The target is a DUF2922 domain-containing protein from Bacilli, possibly just one domain of it: MTSVLEMKFEAANGKILTLSLNDPKPNLTSTDVSNAMQMIINQDVFHLDGAPLAGVKQARLIDKTITDIL

The starting nanobody, numbered sequentially like the target, is: QVQLQESGGGLVQAGGSLRLSCAGSGRISDFFLIAWFRQAPGKEREFVSSIFIDDDTTVYRDSVKGRFTIARDNAANAVYLQMNSLKPEDTAVYYCAAISKSTLKMYWGQGTQVTVSS

Predicted complex (target, then binder):
């Protein structure tokens, strides 16, 4: 079983930055993720094609479960 | 309990070079991103550069583009900031910061002094 936290940001130029985090801590809440994404925007640590991040677009946790049928 | 340690600061003449290093108590792969900030006396802390660990995407403050290079050194389990063509206005305490993959919190190092004399 594997998990990926996918975080999508919209930059000021309208482009989308997608950041993926493998195997996030299992007890992360939506509040934890929202606060972290806003901190990333506020710290100005990412630019996309020269534009700063401007907002949160989406976040989702993607779980993959493989069950052998045969 | 992430612990970050900066090294490589010092005194250098204008036009010179320094290489800062940031290492942690864990592996570099435990972080989502690592960044450098700096704070000069009487000024607010400002972003300098960052690197996204999974794909090596880098970002630079405009005033340091072309002079500073951030990169990871997997053999040393560290991130470094190569600072070339240093100017007196680069004088500051430089801080390493990192966002943990597991906690999504930002952790800060103690800082290292960089002084550029004319």

Every structure and binding effect described here is computed, and nothing has been measured.

## Variant 1

We begin with S to V at position 50, in the binder's CDR2, and K to L at position 101, in CDR3. The starting design, our template, has no reliable placement on the target, so neither original residue has known partners. The pair is predicted to be damaging. It trades a hydroxyl and a charge for hydrocarbon, and the binding site stays undefined.

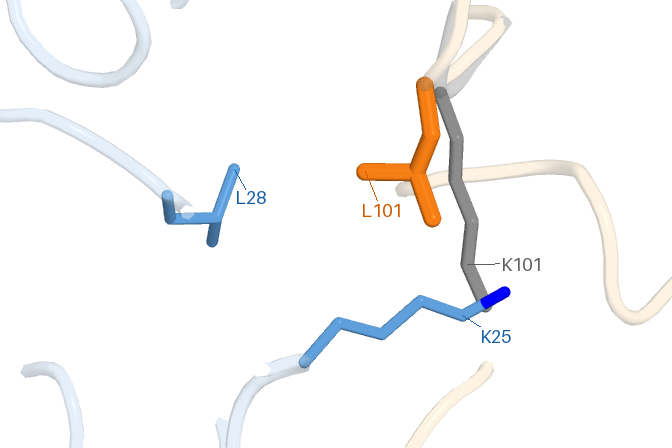
K to L at position 101 near target K25 and L28, with the old binder overlaid on the new pose; in close-ups, old side chains are gray, new ones orange and target residues blue. Throughout, dashed lines are the polar contacts of just the one model drawn; the description keeps to bonds found in a majority of the models.

## Variant 2

Next come F to L at position 32 and L to M at position 33, both in CDR1, with M to E at position 106 in CDR3. Their original contacts are unknown. This variant scores below the template, again with an uncertain pose. Burying the new acid could be costly, but any of the three might be responsible.

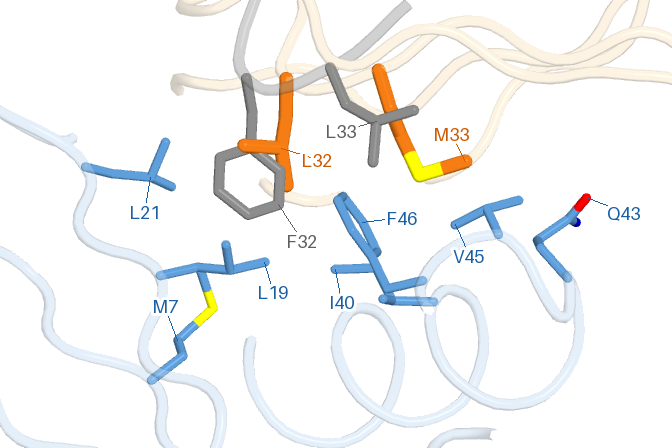
The mutations at positions 32 and 33, with target L21, I40 and F46 among the residues drawn.

## Variant 3

Now take F to Y at position 32, S to T at position 50 and I to H at position 99 in CDR3, all without established partners. We expect a weaker binder from the result. Two hydrophobic side chains have become more polar, though no dependable contacts emerge to show whether that matters.

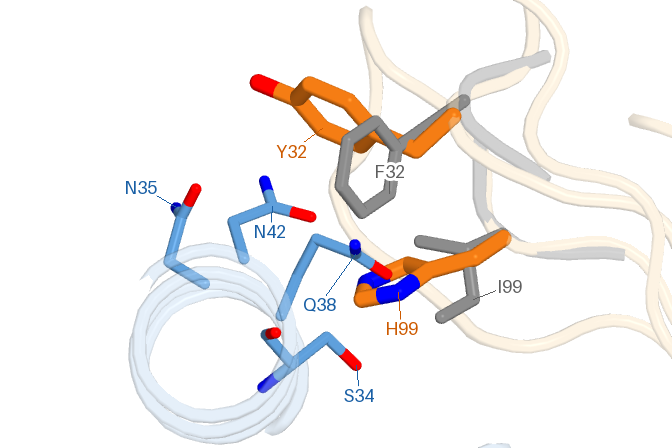
The mutations at positions 99 and 32 near target N35, Q38 and N42, with the old binder overlaid on the new pose.

## Variant 4

Here the only mutation is T to P at position 58, a CDR2 residue with no assigned contacts. It underperforms in silico. Proline restricts the backbone and removes its amide hydrogen, but with neither design firmly placed, the cause is unclear.

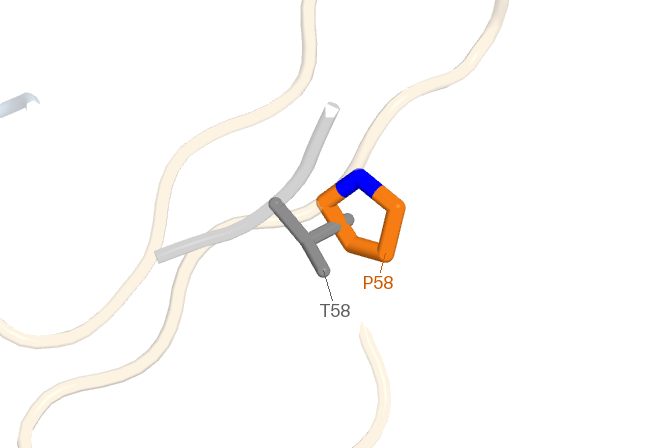
T to P at position 58, with no target residue close enough to draw.

## Variant 5

This variant combines F to L at position 32, D to G at position 54 in CDR2, and I to E at position 99. We cannot say what the originals touch. The combination is predicted to be tolerated, scoring about level with the template, which we keep. The pose is still unresolved, and opposing effects could be cancelling.

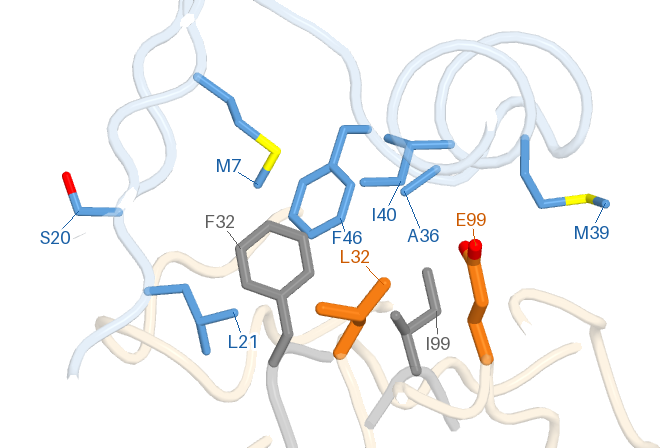
The mutations at positions 32 and 99, with target M7, L21, M39 and I40 among the residues drawn.

## Variant 6

What about F to L at position 32 alone, where the ring's partners are undetermined? The swap is predicted to be harmless, with no real gain, and the template stays. Contacts remain uncertain, but leucine may preserve enough hydrophobic bulk. That points to the other mutations as the likelier trouble in variant 2.

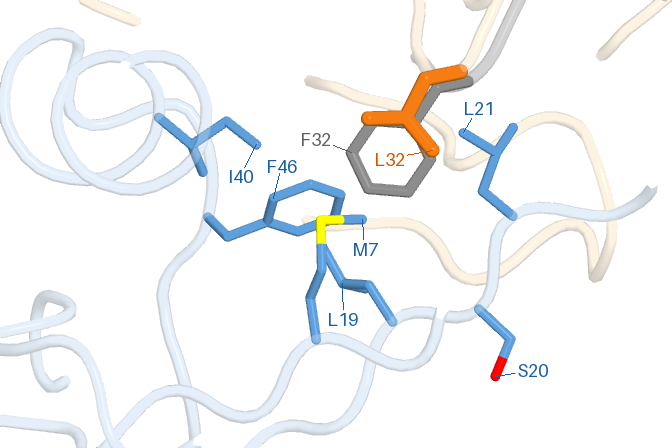
F to L at position 32, near target M7, L19, L21 and F46.

## Variant 7

F to L at position 32 now joins I to K at position 99 and L to G at position 104, none with known contacts. The prediction is that this set is harmful. No clear pose appears, but since the first mutation is neutral alone, the loss of two hydrophobic CDR3 side chains is the natural suspect.

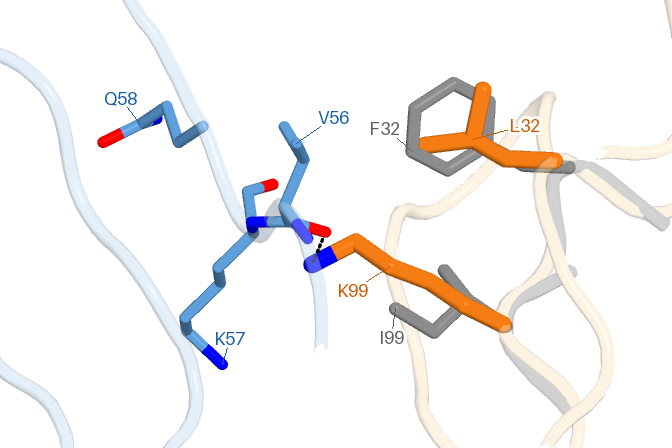
The mutations at positions 32 and 99 near target V56, K57 and Q58, with the old binder overlaid on the new pose.

## Variant 8

Within CDR3, we try I to V at position 99 and S to T at position 102, whose partners are unresolved. Although this only removes one carbon and adds another, it scores below the template. The model offers no trustworthy contacts to explain why.

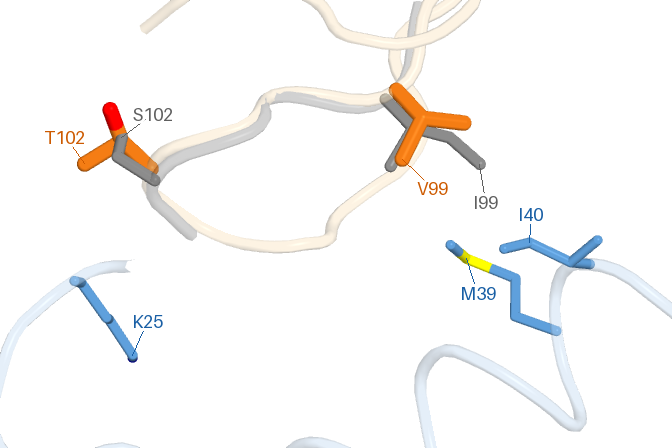
The mutations at positions 99 and 102, near target K25, M39 and I40.

## Variant 9

All three loops change: L to I at position 33, D to E at position 54 and L to D at position 104. The original contacts are undefined. A weaker binder is expected, and its placement is also doubtful. Turning leucine into an acid is the sharpest chemical change and a plausible cause, though it is not isolated.

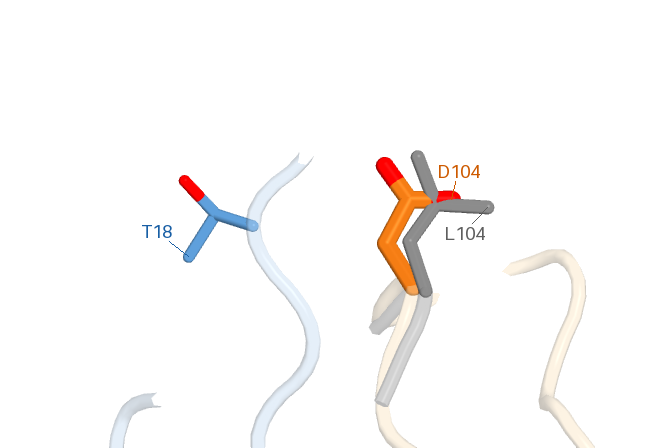
L to D at position 104 near target T18, with the old binder overlaid on the new pose.

## Variant 10

We return to CDR3 for K to Y at position 101, where lysine has no identified partner. This mutation is predicted to be damaging on its own. The pose stays ambiguous, but together with variant 1 it suggests that a flexible, positive side chain suits this position better than a hydrophobic or aromatic one.

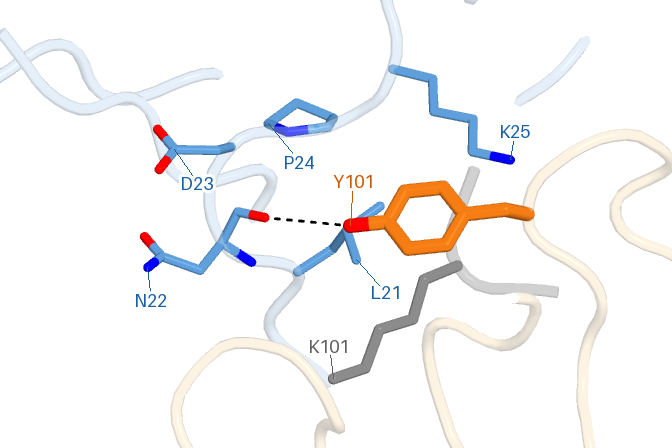
K to Y at position 101, beside target residues L21 through K25.

## Variant 11

Consider D to T at position 54 with M to K at position 106, again without known starting contacts. In silico, the pair underperforms and finds no convincing pose. Both charges have now appeared at position 106 in lower-scoring variants, hinting that it prefers a nonpolar side chain.

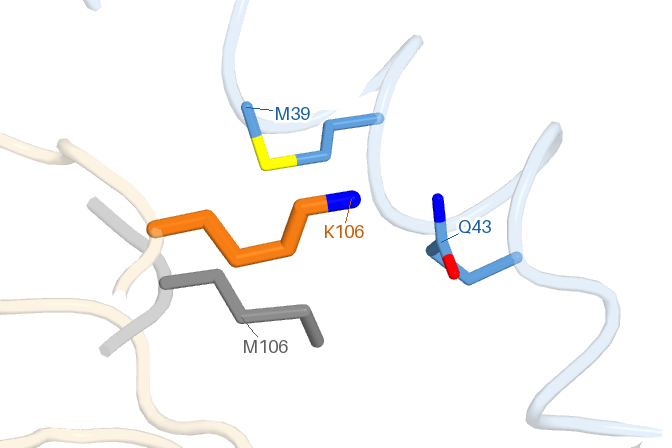
M to K at position 106, near target M39 and Q43.

## Variant 12

Back in CDR1, F to L at position 32 accompanies L to E at position 33, both with unassigned contacts. The result is predicted to be harmful. Comparison with variant 6 implicates the glutamate. Perhaps position 33 needs to be hydrophobic, although there is no firm interface to check.

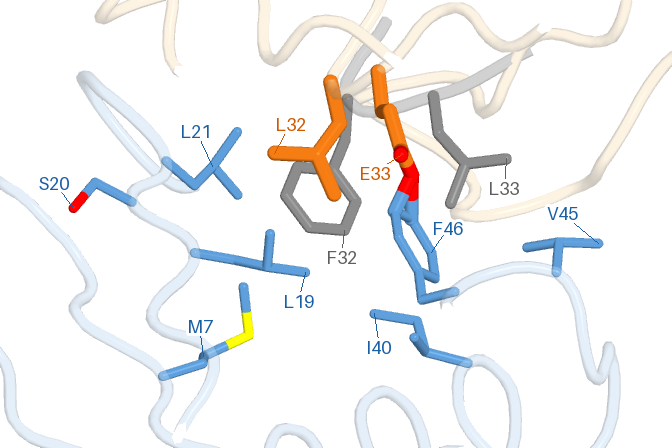
The mutations at positions 32 and 33, with target L19, I40, V45 and F46 among the residues drawn.

## Variant 13

Next are S to T at position 50, D to Y at position 54 and L to K at position 104, whose original partners are unknown. The template is expected to be the stronger binder, and this variant also lacks a settled site. Giving up the hydrocarbon side chain at position 104 is a recurring feature of lower scores, though always alongside other mutations.

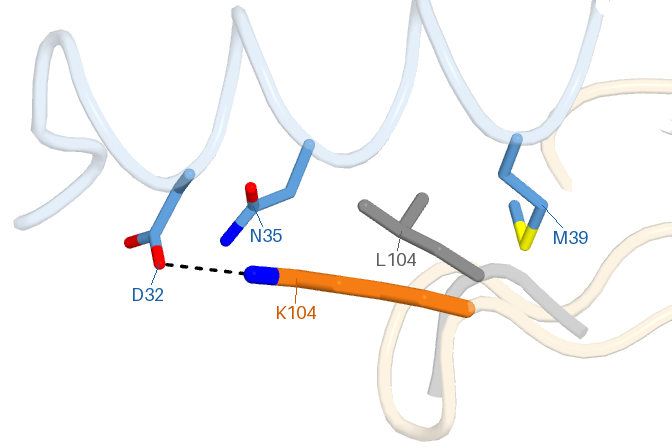
L to K at position 104 near target D32, N35 and M39, with the old binder overlaid on the new pose.

## Variant 14

We now combine L to M at position 33, S to W at position 102 and M to V at position 106, none with established contacts. This variant scores far above the template and replaces it.

An interface finally takes shape. Binder M33 rests against M39 and I40 of a target helix, while binder V106 meets N35 and A36 on that helix. Binder W102 lies against target K25 in a loop, and their backbones form a hydrogen bond.

Flexible methionine and compact valine plausibly fit the helix's largely nonpolar face. Tryptophan may cover the hydrocarbon stem of K25 and steady the backbone pairing. We cannot divide the credit, and M33 was also present in lower-scoring variant 2.

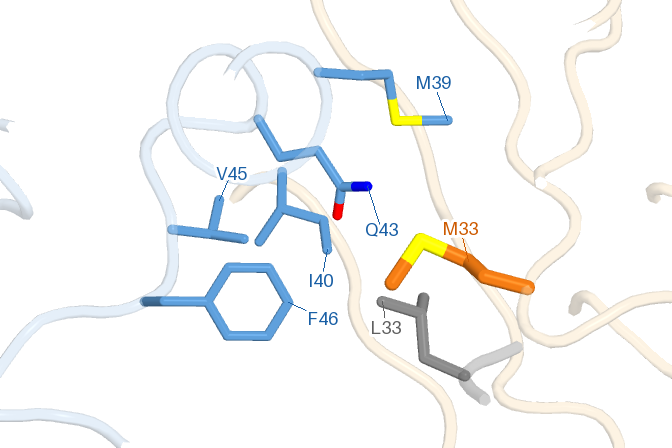
L to M at position 33, near target M39, I40, Q43, V45 and F46.

## Variant 15

On this template we make K to R at position 101 and L to I at position 104. The lysine leans on target L21, and the leucine contacts target L5, L21, V33 and A36. The pair is predicted to be advantageous and is carried forward.

Binder R101 only grazes target L21, N22 and P24. Binder I104 retains L5, V33 and A36, losing L21 and gaining D32. Elsewhere, binder F37 gains contact with target N42, and binder F52 with target L19. Isoleucine may fit better between strand and helix, letting the whole binder settle, but its effect is not separated from arginine's.

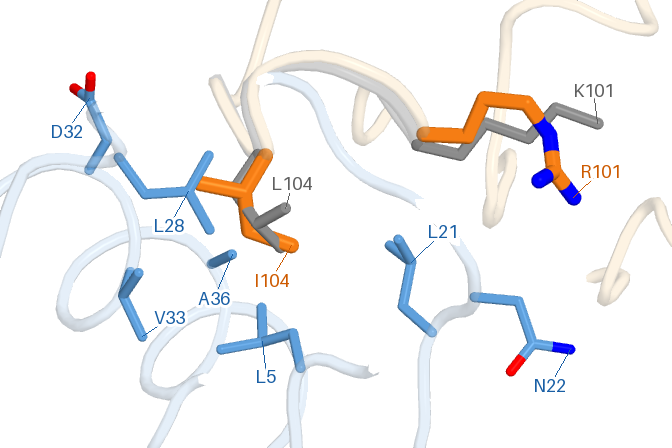
The mutations at positions 104 and 101, with target L5, L21, D32, V33 and A36 among the residues drawn.

## Variant 16

The next mutations are R to V at position 101 and W to F at position 102. Arginine brushes target L21, N22 and P24, while tryptophan has both side-chain contact and a backbone hydrogen bond with target K25. We expect a much weaker binder, and keep the template.

The pose is no longer reliable. Phenylalanine can make the same backbone bond, but its smaller ring may support it less well. Valine also removes the positive charge, as the lower-scoring variants 1 and 10 did, so either mutation could matter.

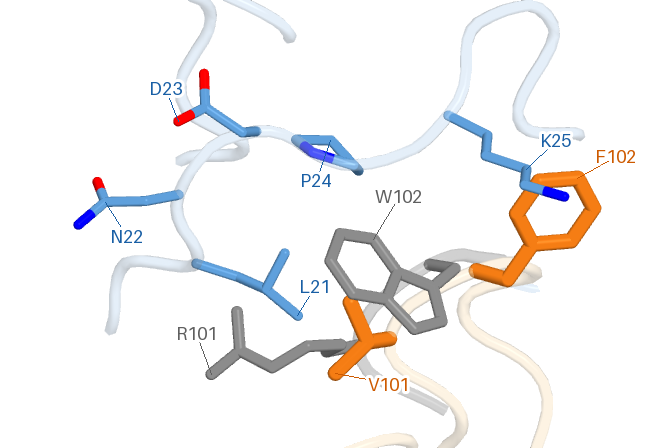
The mutations at positions 102 and 101 beside target L21 through K25, with the variant overlaid on the earlier pose.

## Variant 17

We revisit T to P at position 58, where threonine makes no persistent contact with the target. This time the mutation is predicted to be helpful, and it enters the template.

Proline makes no lasting contact either, so the interface does not explain the gain. It might stiffen CDR2 in a shape that is useful only once the binder has a defined site, which would fit the opposite result in variant 4.

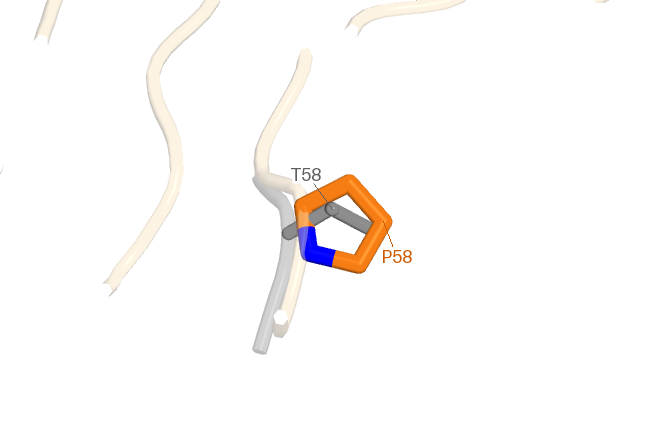
T to P at position 58, with no target residue near enough to be shown.

## Variant 18

Also in CDR2, we try S to Q at position 50 and F to P at position 52. Serine hydrogen-bonds to target Q43, and phenylalanine sits against target L19 and F46. The pair is predicted to be severely damaging, so the template stands.

The model can no longer place the binder with confidence. Glutamine may be too long to reproduce serine's bond, while proline removes an aromatic surface and could distort the backbone. Their separate costs are unknown.

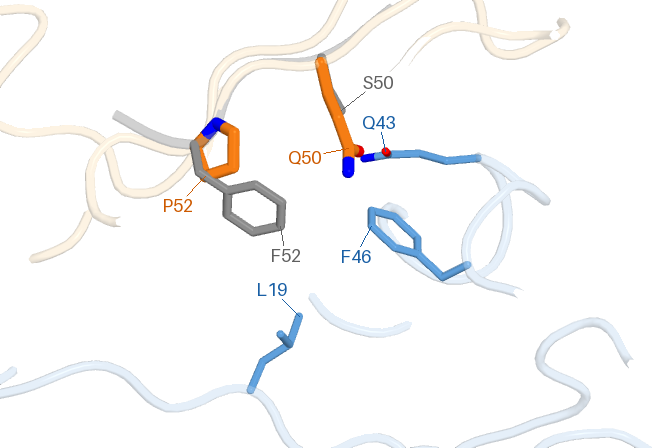
The mutations at positions 50 and 52 near target L19, Q43 and F46, with the variant overlaid on the earlier pose.

## The resulting design

The best design overall is variant 17: QVQLQESGGGLVQAGGSLRLSCAGSGRISDFFMIAWFRQAPGKEREFVSSIFIDDDTPVYRDSVKGRFTIARDNAANAVYLQMNSLKPEDTAVYYCAAISRWTIKVYWGQGTQVTVSS

It carries M33, P58, R101, W102, I104 and V106. It scores far above the starting nanobody, and its modelled interface is moderately confident.

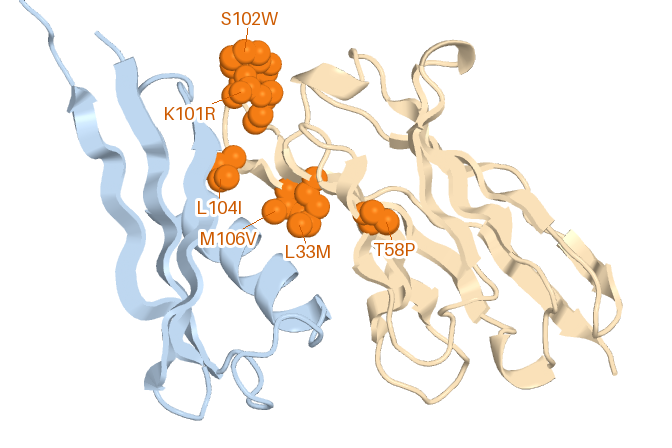
The final complex, with the target pale blue, the binder pale orange and the side chains that differ from the start as orange spheres.

The predictions favor hydrophobic coverage of the target's helix and neighboring strands. Binder M33, A35, F37 and I99 gather around target M39, with M33 and I99 also reaching I40. Binder I104 spans target L5, M7, D32, V33 and A36, and binder V106 covers N35 and A36.

Further nonpolar contacts extend this patch. Binder F32 meets target M7 and L21, F52 meets L19 and F46, F47 meets Q43 and V45, and V59 meets V45 and F46. Polar links complete it: binder S50 hydrogen-bonds to target Q43, binder K105 forms a salt bridge with target D32, and binder W102 pairs its backbone with target K25.

On the binder, then, the predictions favor methionine at 33, branched hydrophobic residues at 104 and 106, tryptophan at 102, a long positive side chain at 101, and serine and phenylalanine kept at 50 and 52. Proline at 58 is favored only in the improved background. They argue against charges at 33, 104 and 106, hydrophobic replacements at 101, and bulkier residues at 50, although most of that evidence comes from mutations tested together.